Predicted binding of an antibody Fv to a SiaC-family phosphoprotein domain

Target, a SiaC family regulatory phosphoprotein domain-containing protein from Cytophagales: MLRPLHLERKPDTPAVKFDLNGTLSVAGRSLPENAESFYKPLIDWVDRYADTAEPAVTVLTIELEYFNSSSVKQILMILLKLEELHRKEGKEVQVIWSYNQDDELMEMKGREMESLIDLPFSMQAYSL
Starting antibody Fv, heavy chain (HC) then light chain (LC): VH: EVKLEESGGGLVQPGGSMKLSCAASGFEINKLTIDWVRQSPEKGLEWVAEIVDILGRLAIHYAESVKGRFTVSRDDSKSSVYLQMNSLRAEDTGIYYCSGFVYSYWGQGTLVTVSA VL: QVVLTQSPGIMSASPGEKVTITCSASSSVSSMYWFQQKPGTSPKLWIYSTSKLASGVPARFRGSGSGTSYSLTISRMEAEDAATYYCQQPHTTPKTFGGGTKLEIK

Here is the predicted structure of the unmutated complex.
């Protein structure tokens, strides 16, 4: 039986809140020493969630201040699993990509992710 | 089934005020990205404002032409988003739509006429 | 802010004819949305993220482009395709629309 996945924010790894009600979030900084090891539980969770999801709507919020190139691939793998869910009848997935308005690189990375996957993105700039 | 319905339009004099409502059914309003879009024969479709709930924070943005005059708010208990329009001008005349879930759902629109 | 210029403003096409509508942006954008609107109805999301067809949109529609140049193509015009089509960049506020292209059936 799938259970919620909650990880606390640390200086170099993000907070994770994956709930069965379809509210998913990754927030903070993603600079893990081994990105594959950090993200494997998240990817495995999303894979199981996409197979058995009860909610009609899933919203993934990504609000990262930083992430390294190895984290990019792992985040993309999460998005690809949610794309599979989005294609199921009666299921919809939305991504909220939240970034600092002065961070052009983070904005560009969000737009690159959108171009690679078939999910609706809401690009949301914030100010400090 | 998600449905959006606008209401509150009508005739108003320049400088007047009007409040539009966007009522959602079939889904929780706090999970929808809501955009206000207006349409006139002269300008076509024009984005007006948006409201998004991001990790419990509301992000609200406005078109430059309405900033300072229009205010968006949300009432979860009534499953509604509102557009308060103040200091109305003739160029604000048009059909006002609310649209949700990144433009996947649209209401039928409500007509606002600003005329002396 | 990004200005979107659609071309042509009005066009006609015979049944079976290939139709191309263009949308030019004043500065580079990463994706384009397209909407179809018929008289007396609300706009409908038609193509999103440049090339992805919204639910229920016939396979004869195609979206393409990058940077400042985007297009909507109908491989074989049908009578039901007569409508006004709008492009929009939905990511950077203000989320500007193009001026529209009215497509008529001959």
């Amino acid at each position: 039986m799938l259970r919620p996945l909650h990880l606390e924010r640390k200086p170099d790894t993000p907070a994770v809140k994956f709930d069965l009600n379809g509210t998913l979030s990754v927030a903070g900084r993603s600079l893990p020493e081994n990105a594959e090891s950090f993200y494997k539980p998240l990817i495995d969770w999303v894979d199981r969630y996409a197979d058995t999801a009860e909610p009609a709507v899933t919203v993934l919020t990504i609000e990262l201040e930083y992430f390294n190139s190895s984290s990019v691939k792992q985040i993309l793998m999460i998005l690809l699993k949610l794309e599979e869910l989005h294609r199921k009848e009666g299921k919809e997935v939305q991504v909220i990509w939240s970034y600092n308005q002065d961070d052009e690189l983070m904005e560009m990375k969000g737009r690159e992710m959108e171009s690679l996957i078939d999910l609706p993105f809401s690009m949301q700039a914030y100010s400090l | 089934e998600v449905k959006l319905e606008e209401s509150g339009g009508g005739l108003v004099q320049p400088g007047g005020s009007m409040k539009l409502s966007c009522a959602a059914s079939g889904f929780e309003i706090n999970k929808l990205t809501i955009d206000w879009v207006r349409q006139s024969p002269e300008k076509g479709l024009e984005w007006v404002a948006e409201i998004v709930d991001i990790l419990g924070r509301l992000a609200i943005h406005y078109a430059e032409s309405v900033k300072g005059r229009f205010t968006v708010s949300r009432d979860d208990s009534k499953s509604s988003v509102y557009l308060q329009m103040n200091s109305l001008r003739a160029e604000d005349t048009g059909i006002y739509y609310c649209s949700g879930f990144v433009y996947s759902y649209w209401g039928q629109g409500t007509l606002v006429t600003v005329s002396a | 802010q990004v200005v979107l210029t659609q071309s042509p403003g009005i066009m006609s096409a015979s049944p079976g004819e290939k139709v191309t509508i263009t949308c030019s942006a004043s500065s580079s954008v990463s994706s384009m949305y397209w909407f179809q609107q018929k008289p007396g109805t609300s706009p409908k999301l038609w193509i999103y993220s440049t090339s992805k067809l919204a639910s229920g949109v016939p396979a004869r529609f195609r979206g393409s482009g990058s940077g400042t140049s985007y297009s909507l193509t109908i491989s074989r015009m049908e009578a039901e395709d007569a409508a006004t089509y709008y492009c929009q960049q939905p990511h950077t506020t203000p989320k500007t629309f193009g001026g529209g292209t009215k497509l008529e059936i001959k």

The site lies on a face of the target where strands carrying V57, V59, T61, E63, E92, Q94 and I96 run beside a helix holding R111, E114 and S115, with the loop I117 to P120 at its edge. It mixes greasy patches with several acids. Every verdict on binding below comes from a computed score of the modelled interface; nothing here, structure or outcome, has been measured. The starting design has no pose modelled with confidence. Binder residues are marked HC or LC and numbered sequentially along each chain; all others belong to the target.

1. Problem: Assuming the variant with HC E50→S, V52→N and L55→K in CDR-H2, and HC V102→D in CDR-H3, were built, would it beat the starting design at binding the target?
Solution: Probably not; it is predicted to fall short, and the starting design remains the running best. The edits remove one acid, add another, and turn two greasy side chains polar or charged. Neither version has a pose firm enough to read contacts from, so the model offers no structural reason and no way to single out one edit.

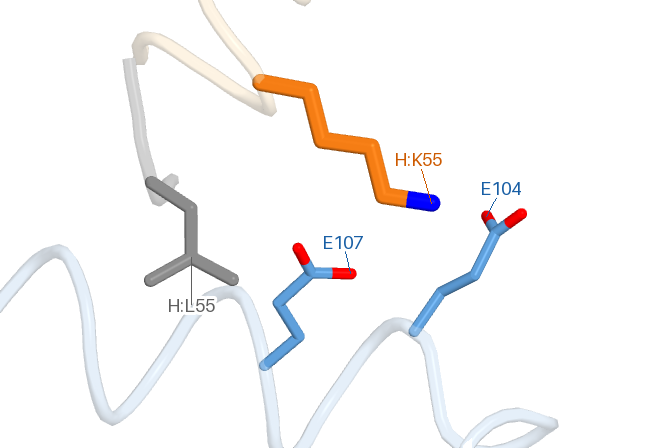
Close-up of HC L55→K, old side chain gray, new one orange and target residues E104 and E107 blue, with the old binder laid onto the new pose. In every panel, a dashed line is a polar contact in that particular model; the text follows the consensus of the predictions, so the two can differ.

2. Problem: Is predicted binding lost with HC I34→V (CDR-H1), HC Y105→F (CDR-H3), LC S30→G (CDR-L1) and LC T93→L (CDR-L3) made together?
Solution: No, it's gained, and by a large margin; this variant becomes the running best. A readable pose now appears. HC F105 packs against E92, LC G30 only grazes R111, and HC V34 and LC L93 make no lasting contact with the target. With no earlier pose to compare and four edits at once, the gain can't be assigned to any one of them.

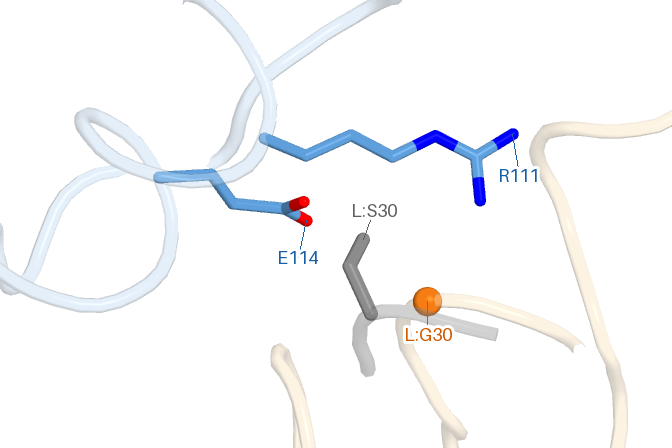
Close-up of LC S30→G with target residues R111 and E114.

3. Problem: With respect to the target, would you kindly let me know whether the HC S104→G variant, edited in CDR-H3, is predicted to be an improvement on the running best?
Solution: No, a large step backward, so the running best stands. HC S104 has only a slight contact with E92, yet with G104 the confident pose disappears. Glycine has no side chain to offer E92 and makes a loop more flexible; either may contribute, though so light a contact hardly accounts for so big a drop.

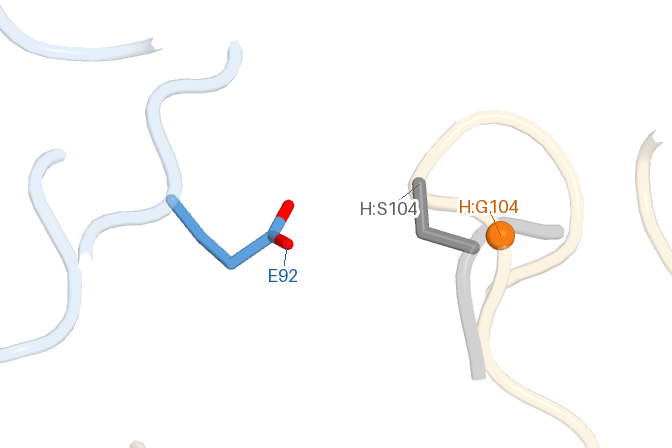
Close-up of HC S104→G with target residue E92, the variant laid onto the earlier design's pose.

4. Problem: True or false: relative to the running best, LC S31→R, in CDR-L1, would favor binding to the target.
Solution: False; it is predicted to disfavor binding, and the running best is kept. LC S31 just brushes E114, while R31 packs against it. A positive charge beside an acid looks attractive on paper, so the contacts don't explain the decline.

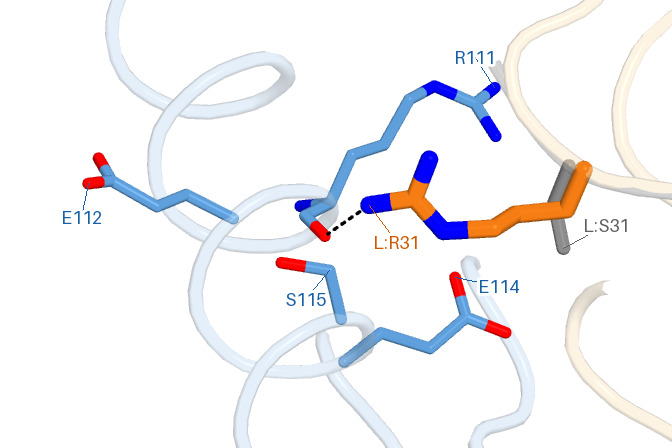
Close-up of LC S31→R with target residues R111, E112, E114 and S115.

5. Problem: Assuming the variant with HC R57→L (CDR-H2), HC F101→S and F105→W (CDR-H3), and LC K52→Y (CDR-L2) were built, would it beat the running best at binding the target?
Solution: Probably not; it is predicted to fall short, and the running best is unchanged. In the running best, HC R57 forms a salt bridge with E63, HC F101 packs on V57, V59 and Q94, and LC K52 pairs with D118 and hydrogen-bonds to the backbone of S115 and I117. The variant settles into a different pose: L57 meets V72, W105 meets M108, Y52 reaches S122 and M123, and S101 keeps only a backbone hydrogen bond to R111. Losing two charge pairs may hurt, but the edits can't be separated.

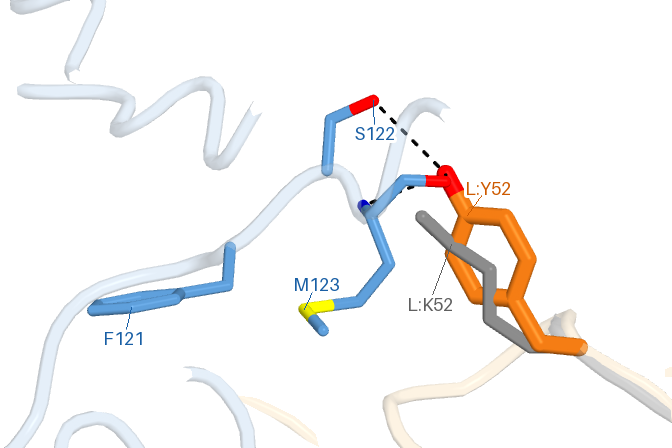
Close-up of LC K52→Y with target residues F121, S122 and M123, the old binder laid onto the new pose.

6. Problem: Is predicted binding lost with HC R57→H, a single edit in CDR-H2?
Solution: Yes, it declines heavily, and the running best stays. HC R57 holds a salt bridge with E63; with H57 no confident pose remains. Histidine is shorter and mostly uncharged at neutral pH, so it is probably a poor stand-in for arginine facing an acid.

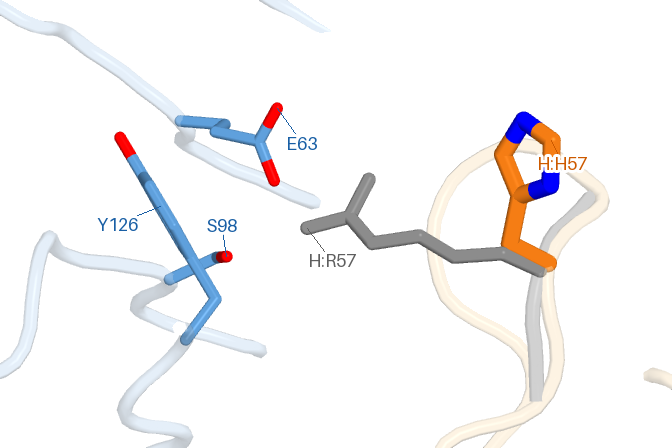
Close-up of HC R57→H with target residues E63, S98 and Y126.

7. Problem: With respect to the target, would you kindly let me know whether the variant with HC E50→H and L55→Y (CDR-H2) and LC S49→K and K52→F (CDR-L2) is predicted to be an improvement on the running best?
Solution: No, a large step backward; the running best holds. There, HC E50 hydrogen-bonds to Q124, HC L55 packs on T61 and E63, LC S49 hydrogen-bonds to E114, and LC K52 pairs with D118. The variant has no confident pose, so none of these contacts can be counted on. Replacing K52 with phenylalanine removes the charge that answers D118, a likely cost, but the share of each edit is unknown.

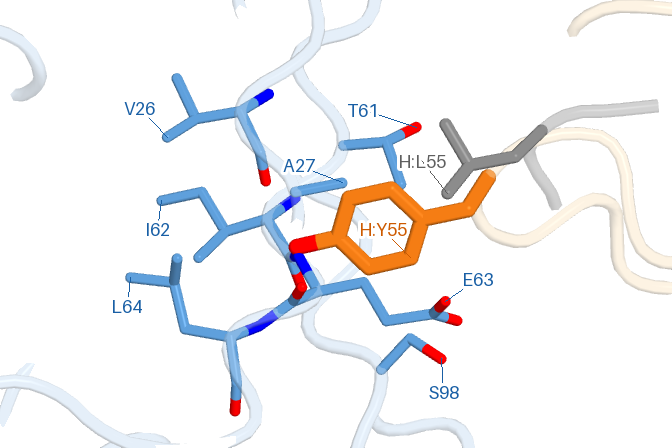
Close-up of HC L55→Y with target residues V26, A27, T61, I62, E63, L64 and S98, the variant laid onto the earlier design's pose.

8. Problem: True or false: relative to the running best, HC T33→I, in CDR-H1, would favor binding to the target.
Solution: True, and by a large predicted margin; I33 is carried forward in the new running best. HC T33 hydrogen-bonds to Q94 and packs on it, whereas I33 packs on I96. Trading a polar contact for a greasy one probably suits this patch. Nearby, HC E28 now packs on N21 and HC K31 hydrogen-bonds to the backbone of V57, while LC H91 gives up a hydrogen bond to E114.

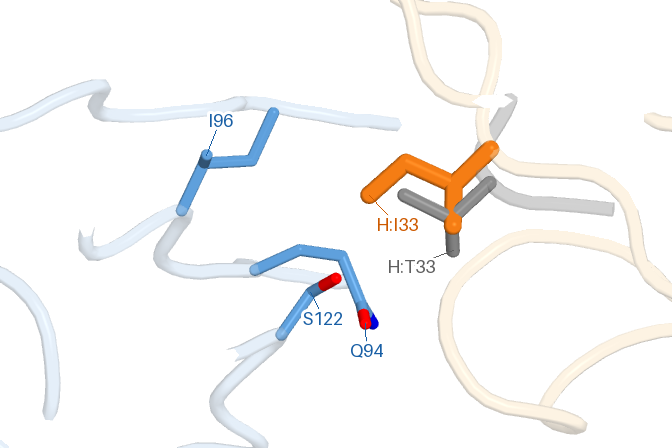
Close-up of HC T33→I with target residues Q94, I96 and S122.

9. Problem: Assuming the HC D53→N variant, edited in CDR-H2, were built, would it beat the running best at binding the target?
Solution: Probably not; they are predicted to be about even, so the running best keeps D53. Aspartate and asparagine alike make only a faint contact with I96, which suggests that the negative charge matters little here. HC F101 loses its packing on V59, with no clear effect on the outcome.

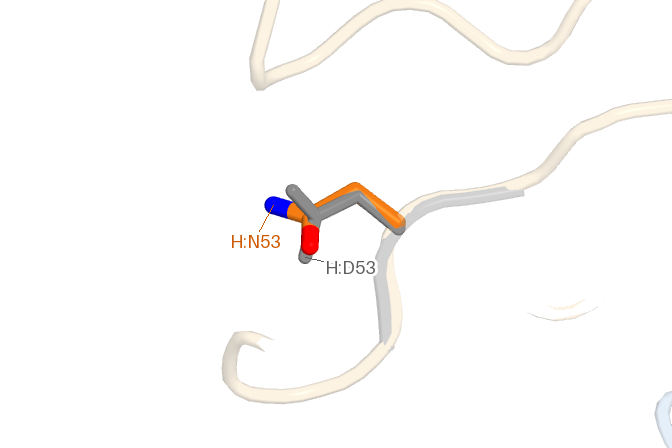
Close-up of HC D53→N; no target residue is close enough to be drawn.

10. Problem: Is predicted binding lost with HC E50→S and R57→V (CDR-H2), HC S104→H (CDR-H3) and LC H91→Q (CDR-L3) combined?
Solution: Yes, it declines heavily, and the running best remains. S50 and V57 make no steady contact, so the hydrogen bond to Q124 and the salt bridge with E63 both go. H104 swaps hydrogen bonds to E92 and Q94 for packing on P120, while Q91 keeps the hydrogen bond to R111 but not the packing. HC V52 and I54 also come away from I96. Valine can't replace arginine's charge, a probable part of the loss, though the blame can't be divided.

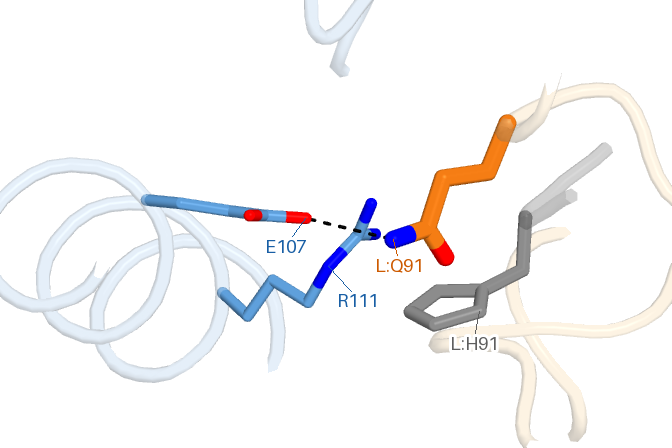
Close-up of LC H91→Q with target residues E107 and R111.

11. Problem: With respect to the target, would you kindly let me know whether the HC F105→P variant, edited in CDR-H3, is predicted to be an improvement on the running best?
Solution: No, a large step backward; F105 stays in the running best. HC F105 packs on V57 and E92, and P105 has no steady contact. Proline lacks the broad aromatic ring, which probably leaves V57 less well covered. HC E28 and K31 also lose contacts with N21, V57 and V59.

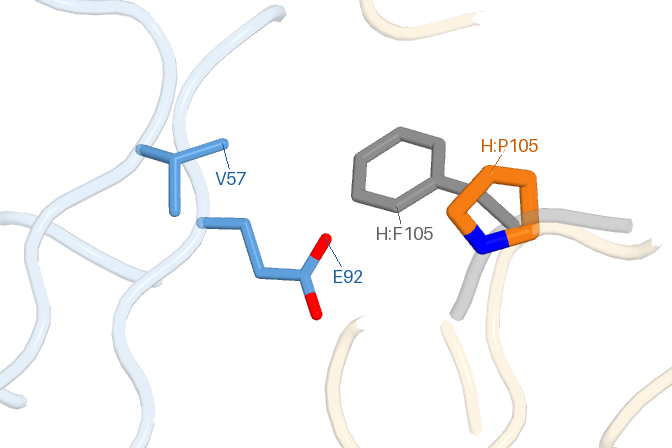
Close-up of HC F105→P with target residues V57 and E92.

12. Problem: True or false: relative to the running best, HC S104→Y, in CDR-H3, would favor binding to the target.
Solution: False; it is predicted to disfavor binding, and S104 is retained. Serine hydrogen-bonds to E92 and Q94. Y104 instead hydrogen-bonds to H86 and packs on H86, E92 and P120, so it touches plenty, but HC E28, K31 and V52 each lose a contact elsewhere. The likely reason is size: a bulky ring where a small side chain fits.

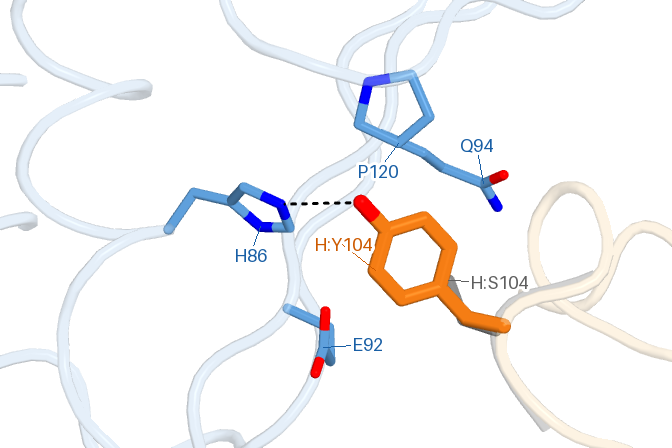
Close-up of HC S104→Y with target residues H86, E92, Q94 and P120.

13. Problem: Assuming the variant with HC I54→L and R57→K (CDR-H2), LC S31→D (CDR-L1) and LC Y48→F (framework, beside CDR-L2) were built, would it beat the running best at binding the target?
Solution: Probably not; it is predicted to fall far short, and the running best is kept. HC I54 packs on I96 and Q124, HC R57 pairs with E63, and LC Y48 hydrogen-bonds to the backbone of D118 and packs on D118, L119 and P120. No confident pose survives. F48 lacks the hydroxyl needed for that hydrogen bond, a plausible cost, but four edits moved together. Lysine keeps the positive charge at 57, so that charge alone did not rescue the variant.

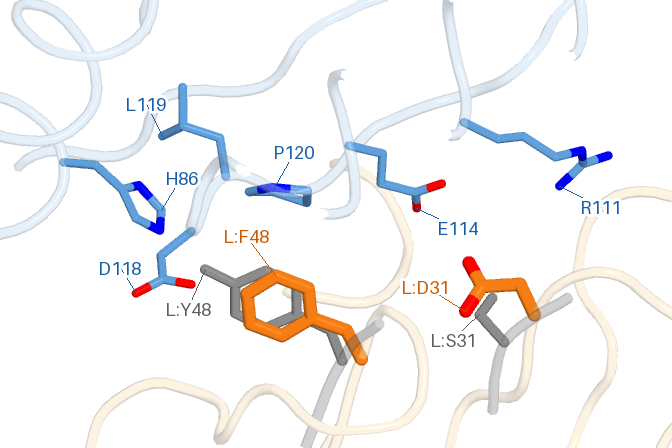
Close-up of LC Y48→F and LC S31→D with target residues H86, R111, E114, D118, L119 and P120.

14. Problem: Is predicted binding lost with HC K31→L, a single edit in CDR-H1?
Solution: No, it's gained, plainly, and L31 enters the running best. This is surprising, because K31 hydrogen-bonds to the backbone of N21 and V57 and packs on G22 and V59, while L31 has no steady contact. Its neighbors shift: HC I29 now packs on G22 and T23, and HC E28 moves from N21 to P55. That rearrangement may help, but the contacts don't settle why.

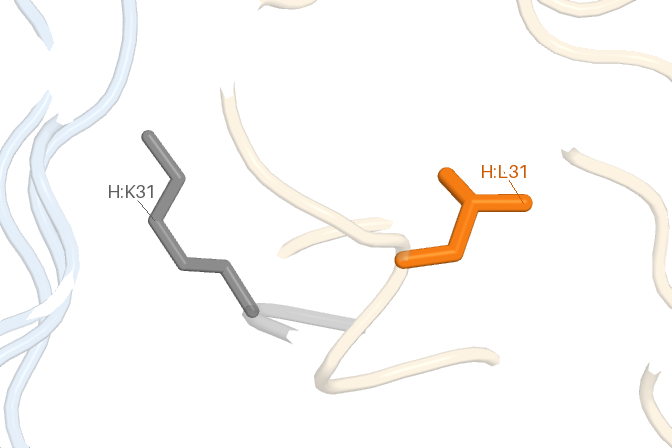
Close-up of HC K31→L, the old binder laid onto the new pose; no target residue is close enough to be drawn.

The overall best is this last variant, predicted to bind far better than the starting design: VH: EVKLEESGGGLVQPGGSMKLSCAASGFEINLLIVDWVRQSPEKGLEWVAEIVDILGRLAIHYAESVKGRFTVSRDDSKSSVYLQMNSLRAEDTGIYYCSGFVYSFWGQGTLVTVSA VL: QVVLTQSPGIMSASPGEKVTITCSASSSVGSMYWFQQKPGTSPKLWIYSTSKLASGVPARFRGSGSGTSYSLTISRMEAEDAATYYCQQPHTLPKTFGGGTKLEIK

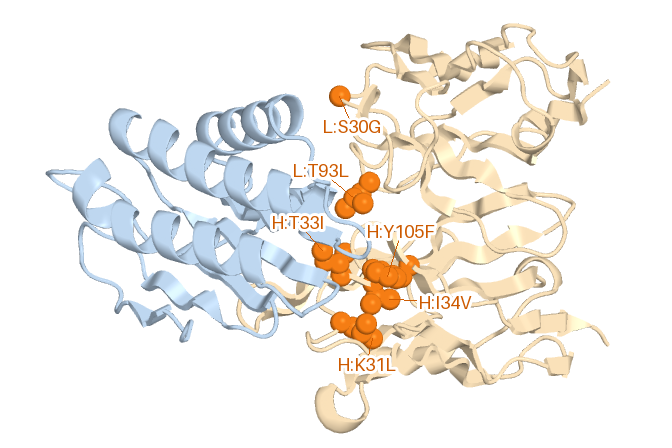
The whole final complex, target pale blue and binder pale orange, with the side chains that differ from the start as orange spheres.

What does this target want from a binder? The predictions favor greasy side chains from HC CDR-H1 and CDR-H2 over the strands: I33 on I96, I29 by V57 and V59, V52 and L55 alongside. The case for isoleucine at 33 is the firmest, since it was tested alone. They also favor arginine at HC 57 facing E63: histidine fails alone, and leucine, valine and lysine fail in mixed company. HC 104 should stay a serine, as glycine and tyrosine each do worse alone. HC 105 favors phenylalanine; proline fails alone, and tryptophan falls short only among other edits. On the light chain, K52 answers D118, and Y48, S49 and H91 add polar contacts around the helix and loop; these look worth keeping, though their replacements were only tried in groups. What to avoid is bulk at HC 104, arginine at LC 31, and the loss of positive charge opposite E63 or, more tentatively, D118. New acids near E54, E63, E92 or E114 also deserve caution, since like charges repel; HC E28 already sits close to E54. HC D53 tolerates asparagine, and HC 31 favors leucine over lysine for reasons the model leaves open.